A leucine at the end of a helix, right after a glycine, is the landmark of this site on a phytanoyl-CoA dioxygenase family protein from Nocardiopsis. The rest of the site is made up of that helix, some valines on nearby strands, and proline-rich loops. The binder is a nanobody (VHH). All the structures and effects on binding described here are computed by a model, and none has been measured in a laboratory.

Target sequence: MVRIVRRGAADLDLYTRLGVAGFGPWAGAGELGRLLAAIGLRRPGPAADPHRELPGIAAVAADPVVAGAARGVLGADLDIEASRLIVVPPGGADSPPRRNRRADLVEFDPRRTVTLWLALTPATARTWCPHIAPGSHRGSGPAPGGAAARGPARPTAVLDPAAPARWEPVPMAAGHGLLIDPRLVRRVPPNRGRAPAVALAIRYTAPGGCTMRDGTAPAHLVPVPSPYQ

Starting nanobody: EVQLVESGGGLVQTGGSLRLSCTASGSLLGFLVIGWYRQVPGTQYELVAGITIDGFAIYEDSVKGRFTISRDNAKNTLYLQMNSLKPEDTGMYYCAGYDVRRNRKSWGQGTQVTVSS

Predicted starting complex, target first:
């Protein structure tokens, strides 16, 4: 078994081979606690593009460790294309928020896009964590994830739960994160824990990585400040 | 829906102490944040103290160092220890938290705290 989640910077060779690599920590207990409090006091439900509404989440998306992990894959110039606050009650499943329909009008270059999945609460194999099909970002066929990932990139790649079950759980401590290739076959099973599970997903693009379906530059992108000034 | 029932309020002199309790009809673990709010008549509710599911406590500036929030998950009970009470602490105190399953805030009925000069 290859260790996917580890302390420190993301292993980019692992990312290339498996479509996923872990990194962190990007936050300590105090910072996580403040973020969880801000989320829970406002409205703790799932939310689309919270980086536009919550200053604490905007700060996470620009955090040197978080943005640095994305830059390791994509280079220095980044935009935030989308984010999603994931809040799953005990015994429940991920229930994506209602989205405006603009996301369905977007085309992605998978080579210029990466998703970061950030644990705000502990993500354990026994309770709730991402599951992946390692290496599935490279092919169009079903092995082991049976969902077809060919054709134009889509803003959300949701697998049929009936897809072939060579799933590897990717547990991690709160304040750690995961780089995910947009083509990677993946799922998040229902929360079997007794407490809410909270994560933040952020999709970053490099220049030219995201366009409107008609080929024009999309207006929704939010630049990440450059670390080189 | 999880019901929240407060107790422990009352009349106390300035400088005194009270301990509030909030007992839930179900698990406190269903709340991402649960805490204590207070309302002085004619004002909005204000957060006094909250505690996250990971145990991080937050306090309004005016009560820091005087109040301590805690919870006992086995008893499904949230506590607020209030020391060095001031007349400004007078108000109705409510236990409340966001019920993640229902995506809404659950409130108790409140318990009155009155701090006399």
């Amino acid at each position: 078994m290859v260790r996917i989640v580890r302390r420190g910077a993301a292993d980019l060779d692992l990312y290339t081979r498996l479509g996923v690599a872990g990194f962190g920590p990007w936050a300590g207990a105090g910072e996580l606690g403040r973020l969880l409090a801000a989320i829970g006091l406002r409205r703790p439900g799932p939310a689309a593009d919270p980086h536009r509404e919550l200053p604490g989440i905007a700060a996470v998306a620009a955090d040197p460790v978080v943005a640095g992990a994305a830059r390791g894959v994509l280079g220095a110039d980044l935009d935030i294309e989308a984010s999603r606050l994931i809040v799953v009650p005990p015994g429940g499943a991920d229930s994506p928020p209602r989205r405006n329909r603009r996301a369905d009008l977007v085309e992605f270059d998978p080579r210029r896009t990466v998703t970061l999945w950030l644990a705000l609460t502990p993500a354990t194999a026994r309770t709730w964590c991402p599951h992946i099909a390692p290496g599935s970002h490279r092919g169009s066929g079903p092995a082991p994830g049976g969902a077809a990932a060919r054709g134009p990139a889509r803003p959300t790649a949701v697998l049929d739960p009936a897809a072939p079950a060579r799933w590897e759980p990717v547990p991690m401590a709160a304040g750690h994160g995961l780089l995910i290739d947009p083509r990677l076959v993946r799922r998040v099973p229902p929360n079997r824990g007794r407490a809410p599970a909270v994560a933040l997903a952020i999709r970053y693009t490099a220049p030219g990585g995201c366009t409107m379906r008609d080929g024009t530059a999309p207006a929704h992108l939010v630049p990440v400040p450059s670390p080189y000034q | 829906e999880v019901q929240l029932v407060e107790s422990g309020g009352g009349l106390v002199q300035t400088g005194g102490s009270l301990r509030l309790s909030c007992t839930a009809s179900g698990s406190l673990l269903g709340f991402l944040v649960i805490g204590w709010y207070r309302q002085v008549p004619g004002t909005q509710y204000e957060l006094v103290a909250g505690i996250t599911i990971d145990g991080f406590a937050i306090y309004e500036d005016s009560v820091k160092g005087r109040f301590t929030i805690s919870r006992d998950n086995a008893k499904n009970t949230l506590y607020l220890q209030m020391n060095s009470l001031k007349p400004e602490d007078t108000g109705m105190y409510y236990c409340a938290g966001y019920d993640v399953r229902r995506n809404r805030k659950s409130w108790g009925q409140g318990t009155q705290v009155t701090v006399s000069s």

Residues are numbered sequentially along each chain, so the nanobody's numbers follow no antibody scheme.

## Mutant 1: L32V

L32, in the nanobody's CDR1, rests against target I39 and G40 on the helix and V198 on a strand. Shortening it to valine is predicted to weaken binding greatly, and the starting design stays. The model cannot place this mutant with confidence, so there are no new contacts to inspect. Valine is one carbon shorter and may simply fail to reach the surface that leucine covers.

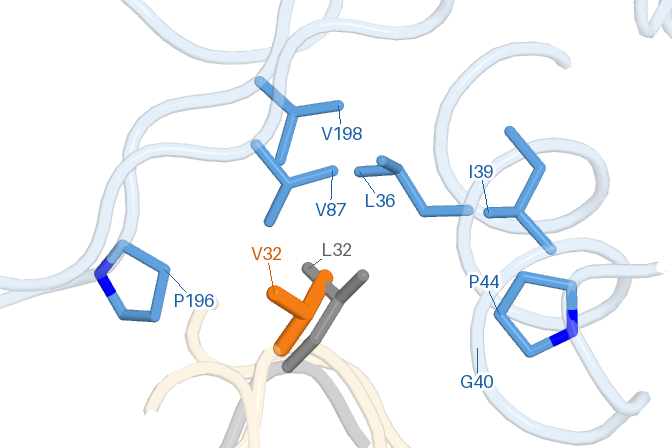
L32V near target I39, G40 and V198, with the old side chain in gray, the new one in orange and target residues in blue. These views use one predicted model apiece and draw its polar contacts as dashes; the text counts only contacts that most of the models share.

## Mutant 2: I53L

In CDR2, I53 leans on P196 in a target loop. Exchanging it for leucine leaves predicted binding about the same, so the substitution is not kept. Leucine meets the same proline, and moving the branch of an equally large side chain apparently matters little here.

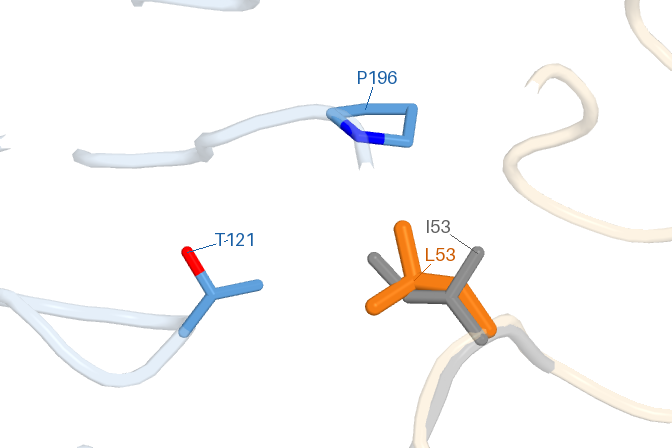
I53L beside target T121 and P196.

## Mutant 3: V33A

V33 of CDR1 sits against target A37, G40 and L41 on the helix. Trimming it to alanine is predicted to strengthen binding, and this becomes the best design so far.

Alanine keeps target G40 and L41 and gives up A37. Elsewhere, the nanobody's framework Y37 and CDR3 K105 now form hydrogen bonds to the backbone of target L41, while nanobody D54 loses its contact with target L36. The smaller side chain probably lets the helix settle so that its end comes within reach of these polar groups. Helix ends suit such partners because their backbone groups are not all paired within the helix.

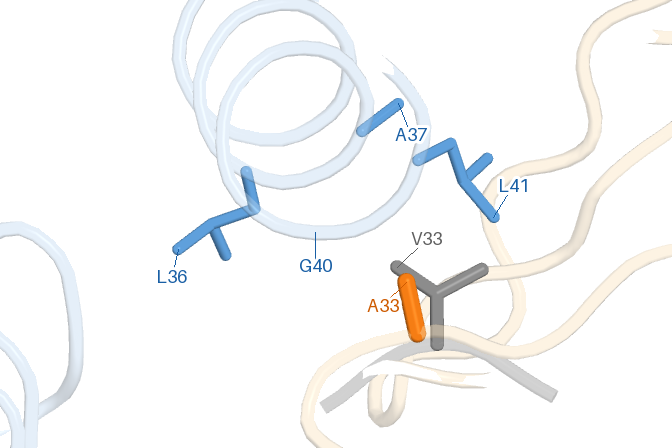
V33A with target L36, A37, G40 and L41.

## Mutant 4: V100M

V100, in CDR3, contacts target V87, P89 and P196. With methionine there, on top of V33A, the predicted effect is negative, and valine stays. Methionine touches the same residues, and nanobody Y98 picks up target G45, so the contacts do not explain the loss. One possibility is that a long, flexible chain costs more to hold still than a compact valine doing the same job.

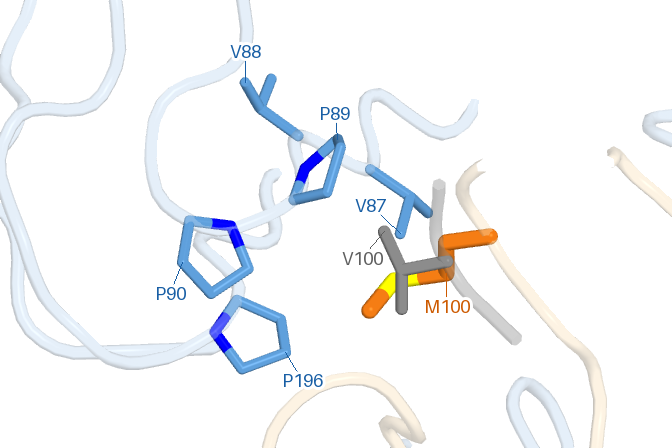
V100M among target V87, P89, P90 and P196.

## Mutant 5: I53F

In the design carrying V33A, CDR2's I53 only grazes target P196. Phenylalanine in its place is predicted to stabilize the complex, making V33A/I53F the best design so far. The ring lies against target T121, A195 and P196. A broad aromatic face is a good partner for proline and for small methyl-bearing side chains, and it likely covers a patch that neither isoleucine nor leucine can span.

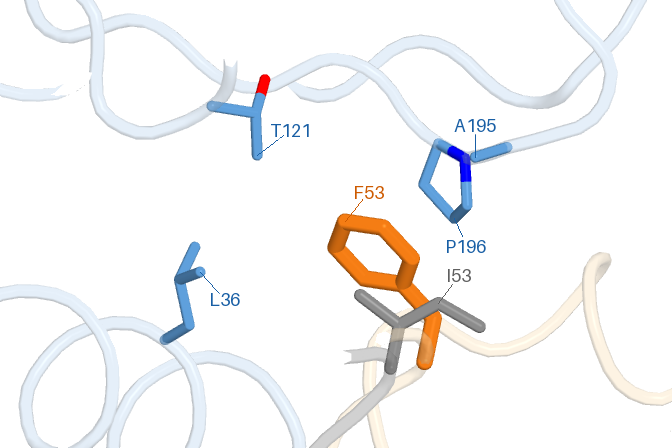
I53F with target T121, A195 and P196.

## Mutant 6: Y98W

Y98 of CDR3 lies against target G40. Enlarging it to tryptophan makes the nanobody neither more nor less likely to bind, by the model, and tyrosine is retained.

Tryptophan contacts target I39, G40, P46 and V87, and its backbone forms a hydrogen bond with that of G40. At the same time, nanobody R101 loses its packing against target P89 and its hydrogen bond to the P90 backbone. The gain in one part of CDR3 may be cancelled by the loss in another.

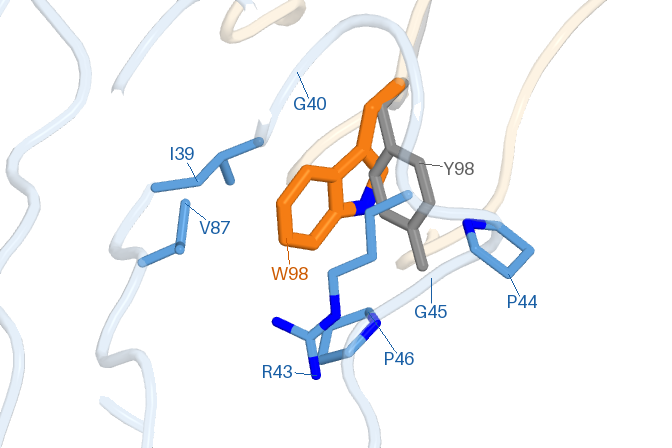
Y98W with target I39, G40, P46 and V87.

## Mutant 7: L32F

CDR1's L32 now contacts target I39 and G40. Replacing it with phenylalanine is predicted to destabilize the complex severely, so leucine remains. The ring keeps those partners and adds target L36 and V87, which on contacts alone would look like a gain. Perhaps a rigid ring is too bulky to sit comfortably between helix and strand. Together with the valine result, this suggests a narrow range of acceptable sizes.

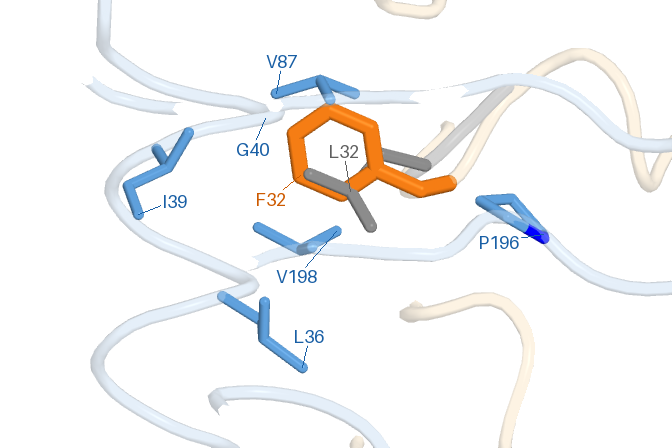
L32F among target L36, I39, G40 and V87.

## Mutant 8: F31L

F31, also in CDR1, makes only glancing contact with target P196. The predicted effect of leucine here is neutral, and it is not carried forward. Leucine is just as marginal to that proline, while nanobody F56 loses its contact with target G30. The side chain at position 31 seems to contribute little to the interface.

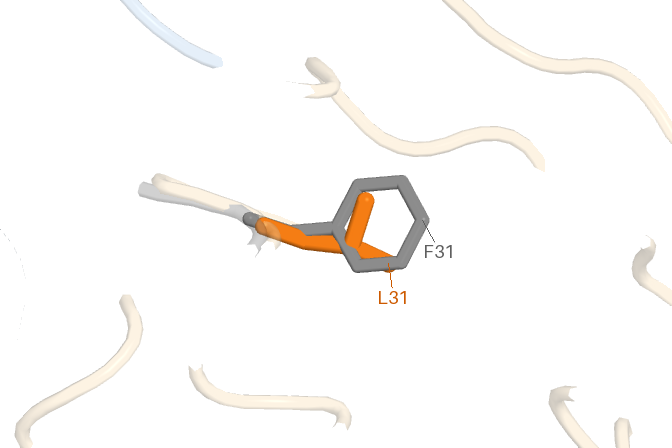
F31L on the nanobody, with no target residue close enough to be drawn.

## Mutant 9: F53Y

The ring of F53 in CDR2 covers target T121, A195 and P196. Adding a hydroxyl to make tyrosine has no appreciable effect on predicted binding, so phenylalanine stays. Tyrosine covers the same patch, and nanobody Y98 gains a backbone-to-backbone hydrogen bond with target G40. The aromatic ring appears to be what counts, with the hydroxyl merely tolerated.

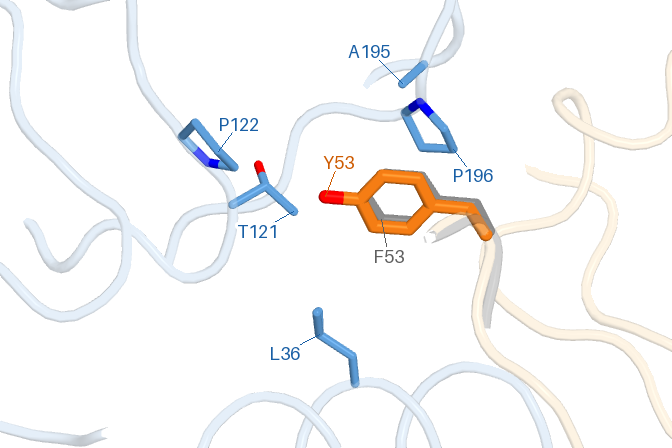
F53Y beside target T121, P122, A195 and P196.

## Mutant 10: L29S

L29 of CDR1 only brushes target P90, R194 and P196 in the best design so far. With serine instead, the complex is predicted to be about as stable, and the substitution is dropped. Serine remains at the fringe of the same residues. When a large hydrophobic side chain and a small polar one fare alike, the position is probably doing little for the interface.

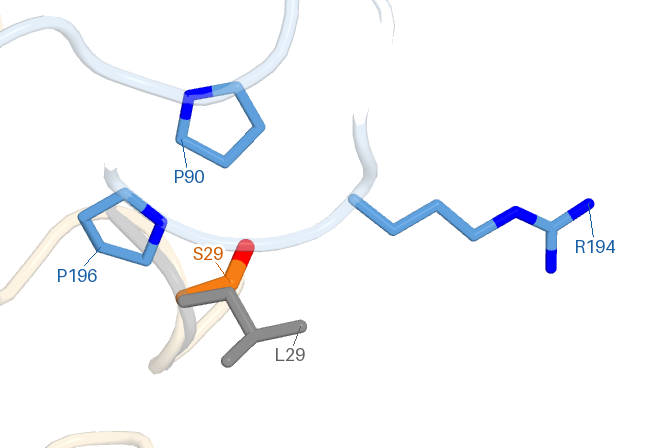
L29S near target P90, R194 and P196.

## Mutant 11: A33N

CDR1's A33 fits against target G40 and L41. An asparagine here makes the nanobody far less likely to bind, by the model, and alanine is kept. No reliable arrangement of the complex emerges, so any explanation is tentative. Asparagine is larger than alanine and would bring an amide against a largely nonpolar spot, where it may find no hydrogen-bond partner. A shortage of room would also fit the preference for alanine over valine.

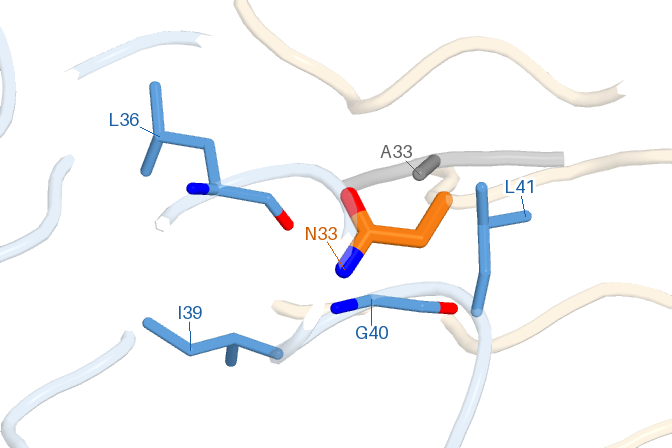
A33N laid onto the earlier design's pose, with target L36, I39, G40 and L41.

## Mutant 12: L32I

This substitution swaps CDR1's L32, which touches target I39 and G40, for its isomer isoleucine. Predicted binding is essentially unchanged, and leucine stays. Isoleucine keeps target G40 and trades I39 for L36, V87 and V198. Because it branches at the beta carbon just as valine does, branching is unlikely to be valine's problem. The common feature of the tolerated residues is an aliphatic side chain of leucine's size.

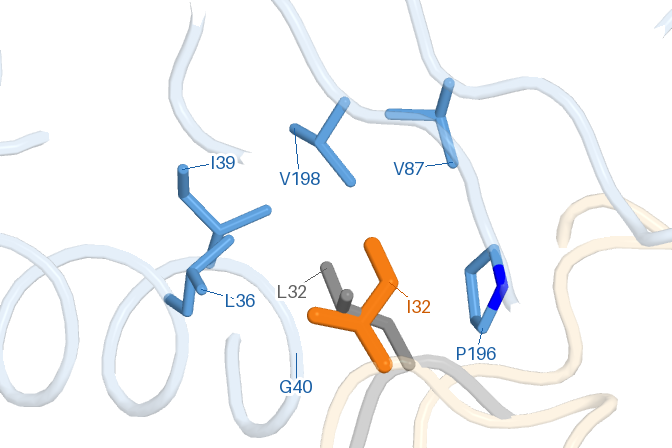
L32I among target L36, I39, G40, V87 and V198.

## Mutant 13: I34N

The nanobody's I34, in CDR1, is barely in contact with target L41. Asparagine is predicted neither to strengthen nor to weaken binding, and it is not adopted. Its contact with L41 is equally faint. In nanobodies this position usually points into the domain's own core, so a neutral prediction for binding does not show that a polar residue is harmless to folding.

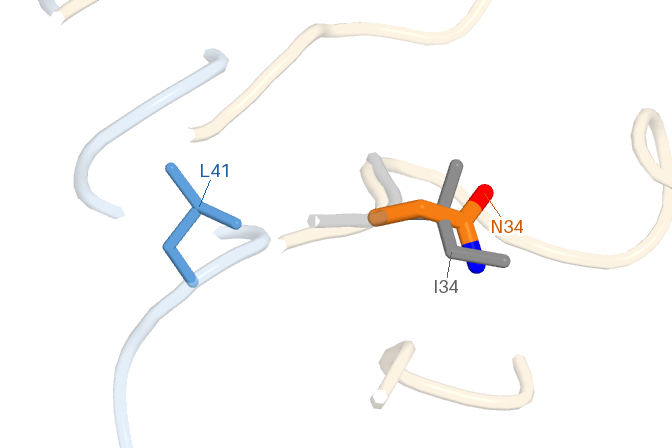
I34N with target L41.

## Mutant 14: I34Q

The same I34, at the margin of target L41, now becomes glutamine. The predicted effect is again neutral, leaving the best design so far as it is. The longer amide still only skims L41, which supports the idea that this side chain has little to do with the target.

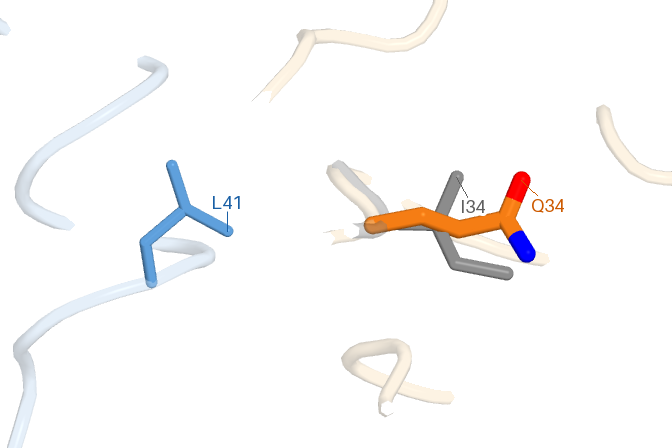
I34Q with target L41.

## Mutant 15: R101F

R101 in CDR3 lies along target P89 and forms a hydrogen bond to the backbone of P90. By the model, the phenylalanine mutant is about as likely to bind, so arginine is retained. The ring cannot make that hydrogen bond but rests against both prolines, and the nanobody's framework L47 gains a contact with target R42. Nonpolar packing plausibly makes up for the lost polar interaction.

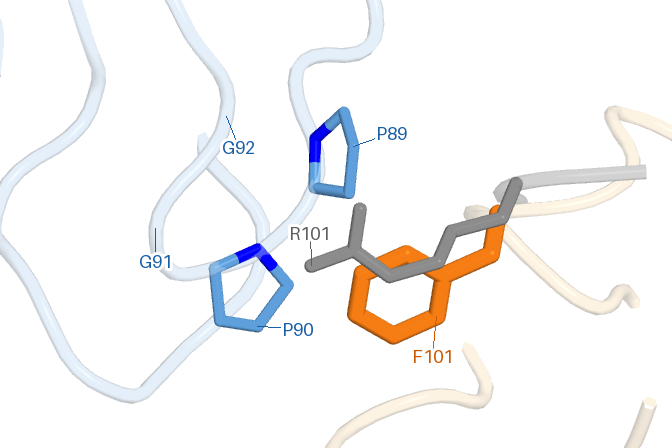
R101F beside target P89, P90, G91 and G92.

## Mutant 16: G35R

G35, at the end of CDR1, has no side chain and scarcely meets target L41. Introducing arginine is predicted to weaken binding sharply, and glycine stays.

Arginine forms a hydrogen bond to the backbone of target A37 and packs against L41, while nanobody L32 gains target V87 and P196. However, nanobody A33 loses its contact with target L41, nanobody Y37 loses its hydrogen bond to that residue's backbone, and nanobody I58 comes off target A37. The long side chain probably pushes the helix out of its seat, at a cost that its own contacts cannot repay.

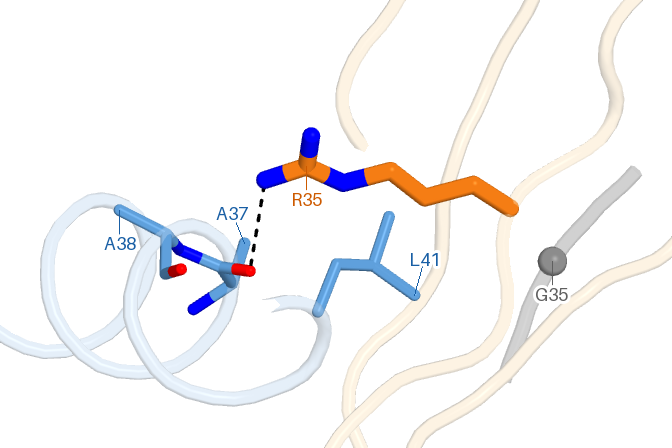
G35R with target A37, A38 and L41.

## What this target wants

The best design overall is V33A/I53F, which is predicted to bind far more strongly than the starting nanobody.

Final sequence: EVQLVESGGGLVQTGGSLRLSCTASGSLLGFLAIGWYRQVPGTQYELVAGITFDGFAIYEDSVKGRFTISRDNAKNTLYLQMNSLKPEDTGMYYCAGYDVRRNRKSWGQGTQVTVSS

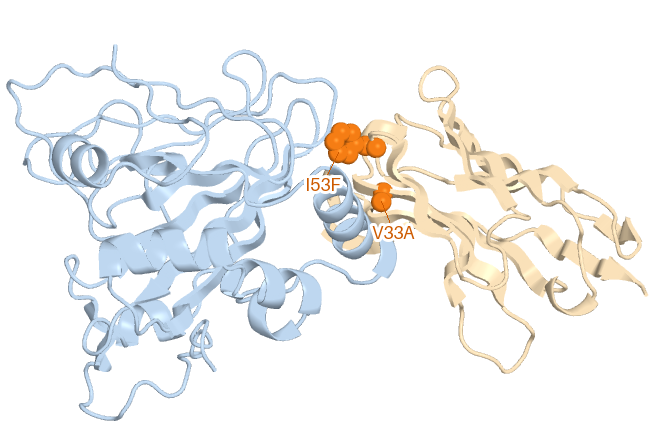
The whole final complex, with the target in pale blue, the nanobody in pale orange and the side chains that differ from the start as orange spheres.

The predictions favor a binder that leaves room for the helix end at target G40 and L41. That means alanine at nanobody position 33 and glycine at 35, with Y37 and K105 forming hydrogen bonds to the target's L41 backbone. Next door, position 32 does best with a medium-sized aliphatic side chain, either leucine or isoleucine. Nanobody L47, T52, F56 and I58 also line the helix, though no mutant tests them.

On the proline-rich loops, the model prefers an aromatic ring at nanobody position 53, phenylalanine or tyrosine, over target T121, A195 and P196. At position 100 it prefers compact valine to methionine against target V87 to P89. It accepts tyrosine or tryptophan at nanobody position 98 and arginine or phenylalanine at 101, and it is indifferent to the substitutions tried at 29, 31 and 34.

The predictions argue most strongly against shrinking position 32 or putting a ring there, against a larger, polar residue at 33, and against a long side chain at 35. Around this helix, they favor matching the available space over adding contacts.